User: The target is a DUF7736 domain-containing protein from the Parcubacteria group.

Target sequence: MEKLFHIGDVLSVTTGYIVSSRQLDGISDIVKFMTGDNSLCRHQVPRASEECKPYLLEQYPQLRGVDASGVTSENWQKWIDEQVARFGEKLSVRPIPEERHKFRNPLDELQKLMGADKVIPISVY

Starting nanobody, numbered sequentially: QVQLQESGGGLVAAGGSLRLSCAASGNTSNIYVVGWYRQAPGKERELVASIDSDGLPLYADSVKGRFTISRDNAKNTVYLAMASLKPEDTAVYYCAALVPLRGGPLRIKEVFTSYWGQGTQVTVSS

Reply: All structures and binding effects here are computed, not measured.

User: The binder's I108, in CDR3, packs against the target's S12, G16, I27, P46 and S49, and forms a backbone hydrogen bond with G16. Is the binder improved by I108V?

Reply: It appears not; predicted binding barely changes. The mutant has no reliable pose, so valine's fit is unknown. The starting design remains the template.

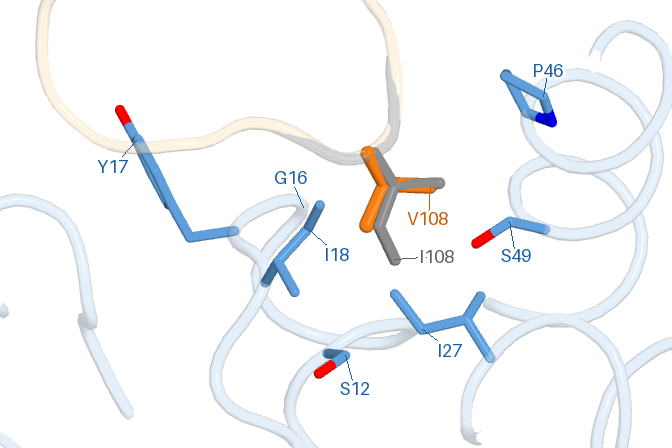
I108V near the target's G16, I27 and P46, with the old side chain gray, the new one orange and target residues blue. These views use one predicted model apiece and draw its polar contacts as dashes; the discussion ignores those that don't recur across predictions.

User: In CDR2, S53 hydrogen-bonds to the target's R42. Does the nanobody bind better with S53R?

Reply: No, about the same in the predictions. Two neighboring arginines might repel, but the pose is too uncertain to tell. Serine stays.

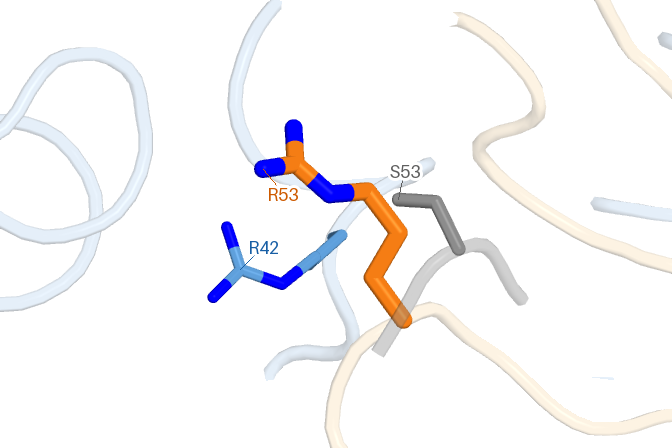
S53R beside the target's R42.

User: L58, also in CDR2, rests on the target's C41, P106 and L107. What's the verdict on L58F?

Reply: Unfavorable, with weaker predicted binding, so leucine stays. No dependable pose emerges, though a rigid ring may be too bulky for this patch.

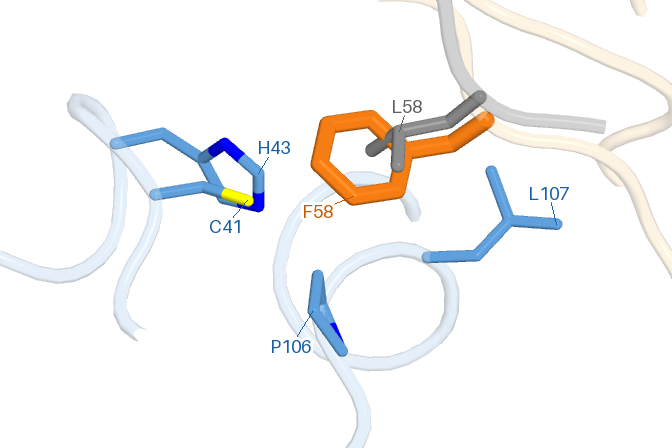
L58F with the target's C41, P106 and L107.

User: Does I108M disrupt association, given isoleucine's packing around the target's I27 and P46?

Reply: No, predicted association is essentially unaffected. In a shifted pose, methionine keeps most of that packing and the backbone bond to the target's G16. The binder's Y37 loses a hydrogen bond while other framework residues gain contacts. The site seems to tolerate several aliphatic side chains, and the template is unchanged.

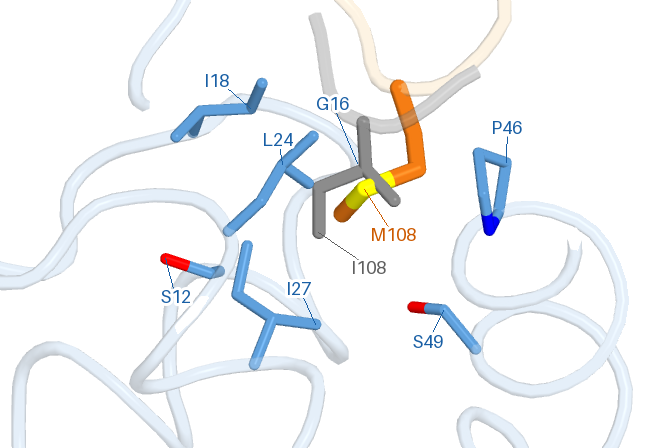
I108M among the target's S12, I27, P46 and S49.

User: S114, in CDR3, hydrogen-bonds to the backbone of the target's A116. What's the likely effect of S114G?

Reply: Likely no real change. Glycine only grazes the target's V119, I120 and P121, which suggests that serine's bond contributes little. The substitution is not kept.

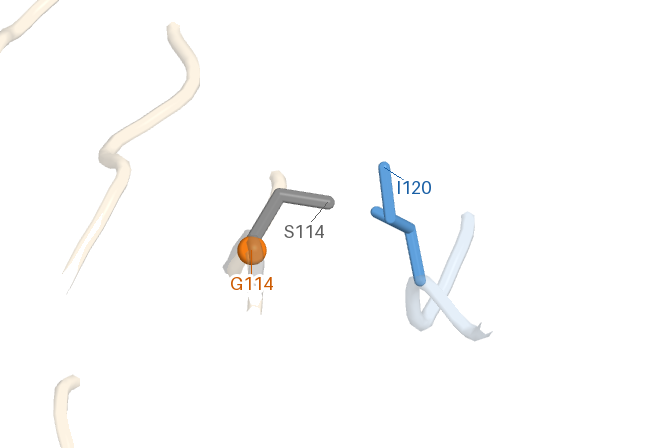
S114G near the target's I120, with the old binder overlaid on the new pose.

User: L106, in CDR3, packs on the target's I18 and pairs with its backbone, while the binder's S114 bonds to the target's A116. Does L106W+S114Y bind more tightly or more loosely than the template?

Reply: More loosely, by prediction, and the pair is dropped. Either large ring could crowd the interface, but they arrive together and the pose is unreliable, so neither can be singled out.

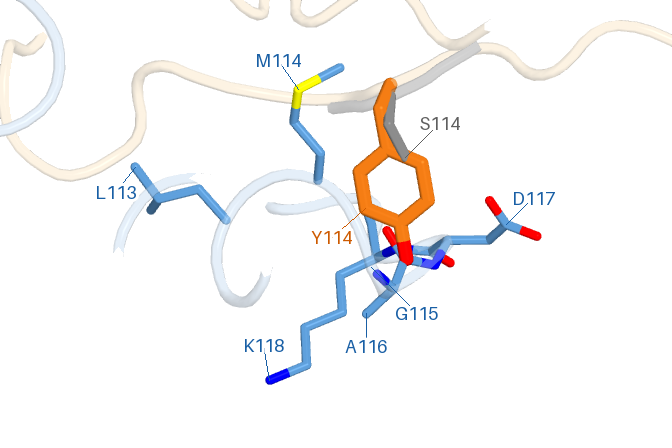
S114Y near the target's M114, A116 and K118, with the mutant overlaid on the template's pose.

User: V34, in CDR1, just brushes the target's M114. Is the binder improved by V34S?

Reply: It appears not; computed binding is about level. Serine makes no lasting contact, and valine probably had little to lose. The template stands.

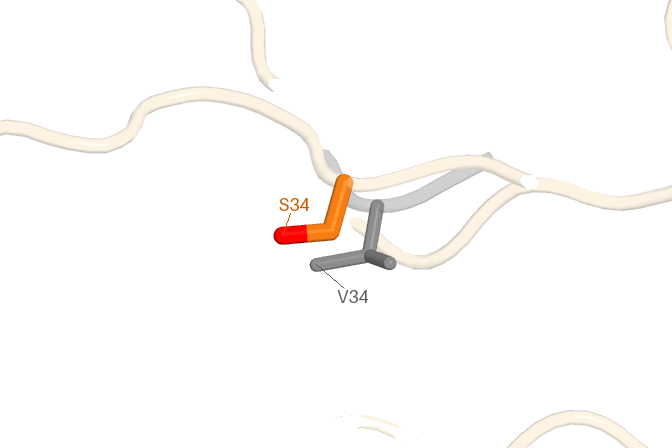
V34S, with no target residue close enough to draw.

User: Neither T28 in CDR1 nor P57 in CDR2 steadily touches the target. Does the nanobody bind better with T28I+P57L?

Reply: Yes, better in the predictions, and this becomes the template. Neither new residue makes steady contact, but the pose shifts. The binder's Y32 gains hydrogen bonds to the side chain and backbone of the target's H43. The target's R42 gives up the binder's S53 and D54 for a salt bridge with its E110. The effect seems indirect, perhaps through loop shape, and cannot be assigned to either substitution.

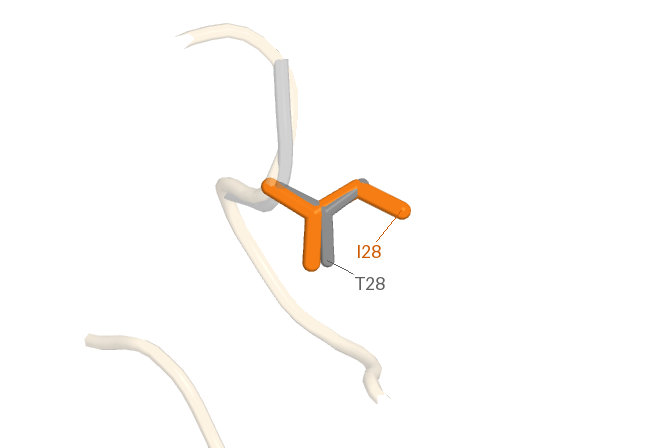
T28I, with the old binder overlaid on the new pose and no target residue close enough to draw.

User: So E110, in CDR3, now pairs with the target's R42. What's the verdict on E110I?

Reply: Unfavorable: predicted binding weakens, and glutamate stays. Isoleucine cannot form the salt bridge and finds no steady contact. The binder's D54 takes over R42, but its Y32 loses the bonds to the target's H43. Glutamate may help hold the arrangement that lets Y32 engage.

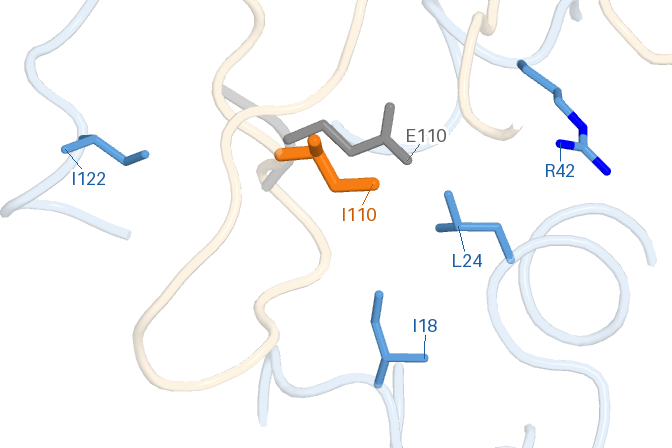
E110I with the target's I18, L24 and R42.

User: P105, in CDR3, lies against the target's Y17. Does P105V disrupt association?

Reply: No, association is predicted to improve, and valine joins the template. It has no steady target contact itself. The binder's L47 gains packing on the target's M114, while its Y32 loses a bond to the backbone of the target's R42. These contacts don't clearly explain the gain; removing proline may let the loop settle more easily.

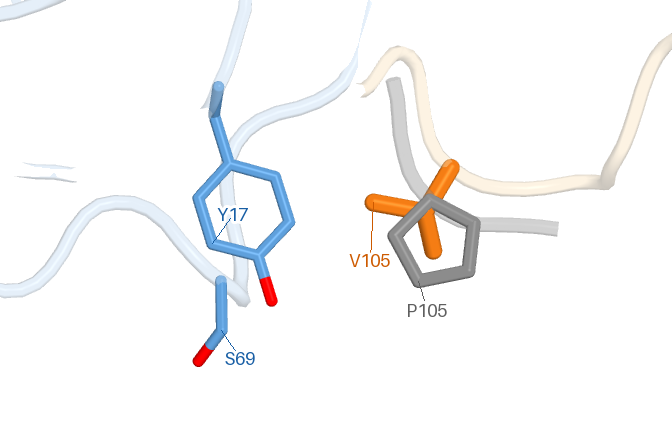
P105V near the target's Y17 and S69.

User: P100, in the same loop, makes only glancing contact with the target's R42. What's the likely effect of P100I?

Reply: Likely a large gain in binding, making this the new template. Isoleucine packs on the target's L24, and the pose shifts. The binder's Y32 and S53 regain hydrogen bonds to the target's R42, and its V105 reaches the target's V71. The binder's L47 and I108 give up some packing. Covering a hydrophobic leucine plausibly helps, as may a backbone freed from proline.

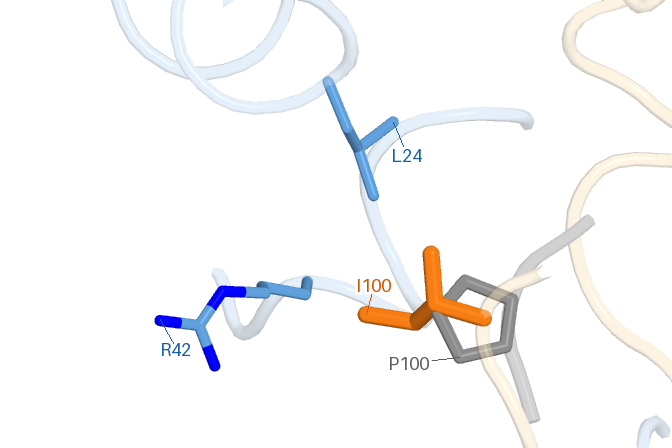
P100I with the target's L24 and R42, the old binder overlaid on the new pose.

User: Y32, in CDR1, packs on and hydrogen-bonds to the target's R42 and H43. F112, in CDR3, touches both, plus the target's L24, P46 and L113. Does Y32T+F112L bind more tightly or more loosely than the template?

Reply: Far more loosely, according to the predictions, so both aromatics stay. Threonine scarcely reaches R42, and leucine retains only H43 and P46. The smaller side chains probably leave this surface poorly covered, though their shares of the loss cannot be separated.

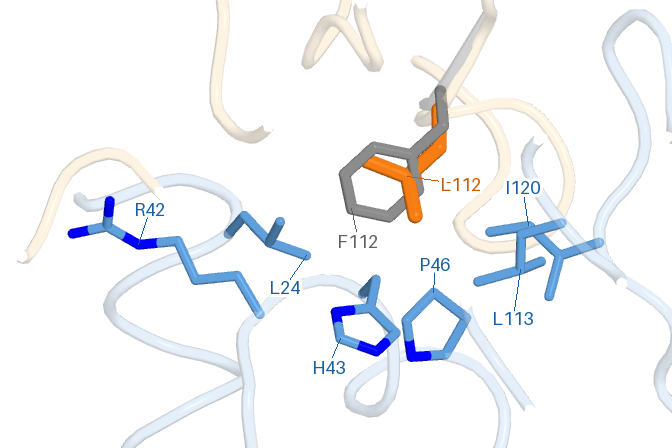
F112L among the target's L24, R42, H43, P46 and L113.

User: In this template, the binder's D54 again forms a salt bridge with the target's R42. Is the binder improved by D54W?

Reply: It appears not; predicted binding worsens. Tryptophan packs against R42, but the salt bridge goes, along with the hydrogen bond from the binder's S53. A ring seems a poor replacement for a complementary charge here, so aspartate stays.

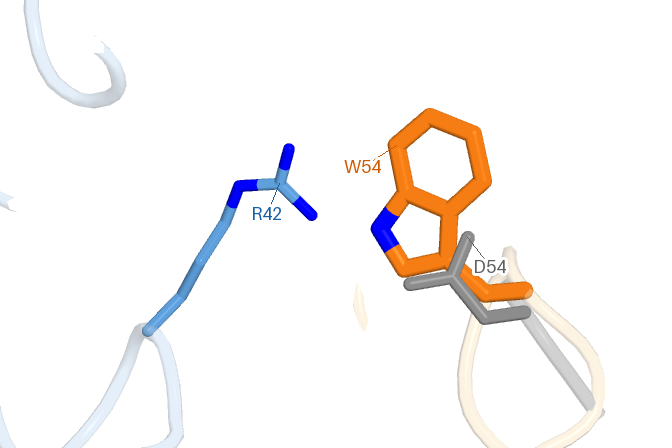
D54W against the target's R42.

User: G104, in CDR3, skims the target's S73. Does the nanobody bind better with G104A?

Reply: No, it is expected to bind about the same. Alanine makes no steady contact, so its methyl group apparently adds nothing. Glycine is retained.

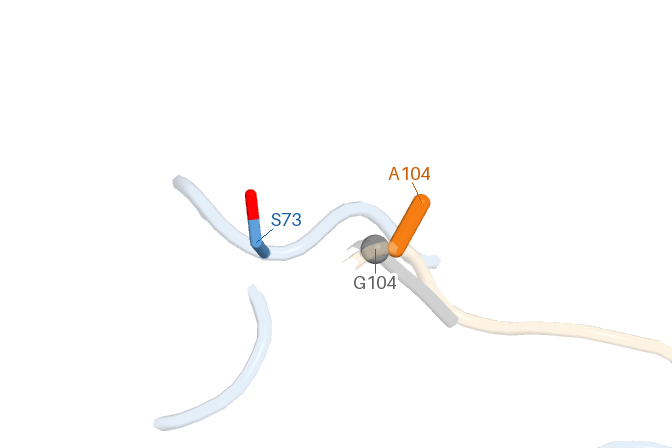
G104A near the target's S73.

User: G35, in CDR1, has no regular contact with the target. What's the verdict on G35K?

Reply: Unfavorable, with weaker computed binding, so it is dropped. Lysine packs on the target's M114, while the binder's Y37 loses that contact. Despite some gains in CDR3, the binder's Y32 and R45 also lose hydrogen bonds to the target's R42 and Q111, respectively. A long, charged side chain probably intrudes on a hydrophobic patch that is already occupied.

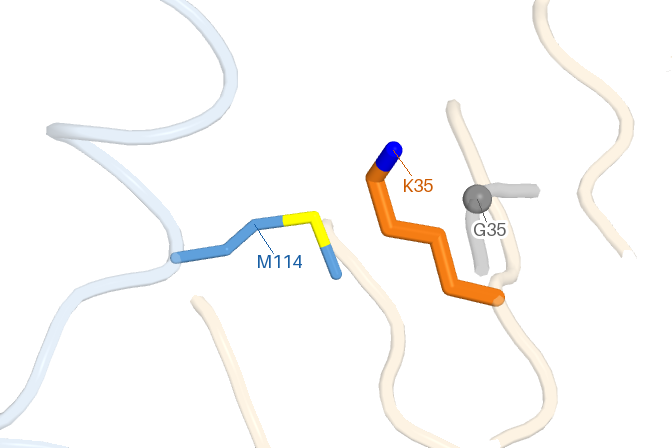
G35K beside the target's M114.

User: In CDR3, A96 lightly touches the target's M114, and R107 packs on the target's Y17. Does A96Y+R107W disrupt association?

Reply: Yes, predicted association is badly disrupted, and the template stands. Tyrosine packs on M114, while tryptophan leaves Y17 and only grazes the target's I18. The pose shifts, and the binder's Y37, R45 and L47 lose contacts with the target's M114, Q111 and L110, respectively. Added bulk may push the framework away, but either substitution could be responsible.

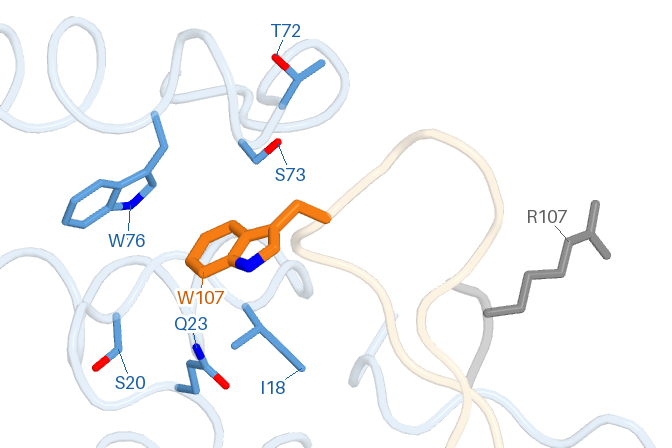
R107W near the target's I18, T72 and W76, with the old binder overlaid on the new pose.

User: Which design comes out best overall?

Reply: The one carrying T28I+P57L+P100I+P105V, which is predicted to bind far better than the start, with a confidently modelled interface.

Its sequence: QVQLQESGGGLVAAGGSLRLSCAASGNISNIYVVGWYRQAPGKERELVASIDSDGLLLYADSVKGRFTISRDNAKNTVYLAMASLKPEDTAVYYCAALVILRGGVLRIKEVFTSYWGQGTQVTVSS

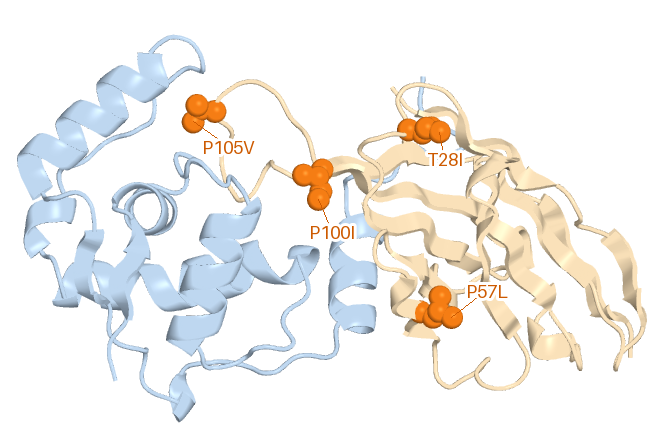
The final complex, with the target pale blue, the binder pale orange and the substituted side chains as orange spheres.

User: What does this target want from a binder?

Reply: Around the target's R42 and H43, the predictions favor aromatics at binder positions 32 and 112, tested only together, and an acid at 54, with S53 adding a hydrogen bond. Glutamate at binder position 110 is also preferred to isoleucine, although its salt bridge is absent from the final model.

They favor hydrophobic cover for the target's L24, notably from isoleucine at binder position 100, and valine over proline at 105. The binder's L106 and I108 pair with the backbone of the target's I18 and G16, and position 108 accepts several aliphatic residues. The binder's V33, Y37, L47, L58 and L98 cover the target's helix from P106 to M114.

The predictions argue against crowding that helix, as with phenylalanine at binder position 58 or lysine at 35, and against swapping the acids near the target's R42 for hydrophobic residues. Both mutants that add two large aromatics also fare worse. Residues without steady contacts still deserve attention, since the gain from T28I+P57L appears to come from reseating the binder.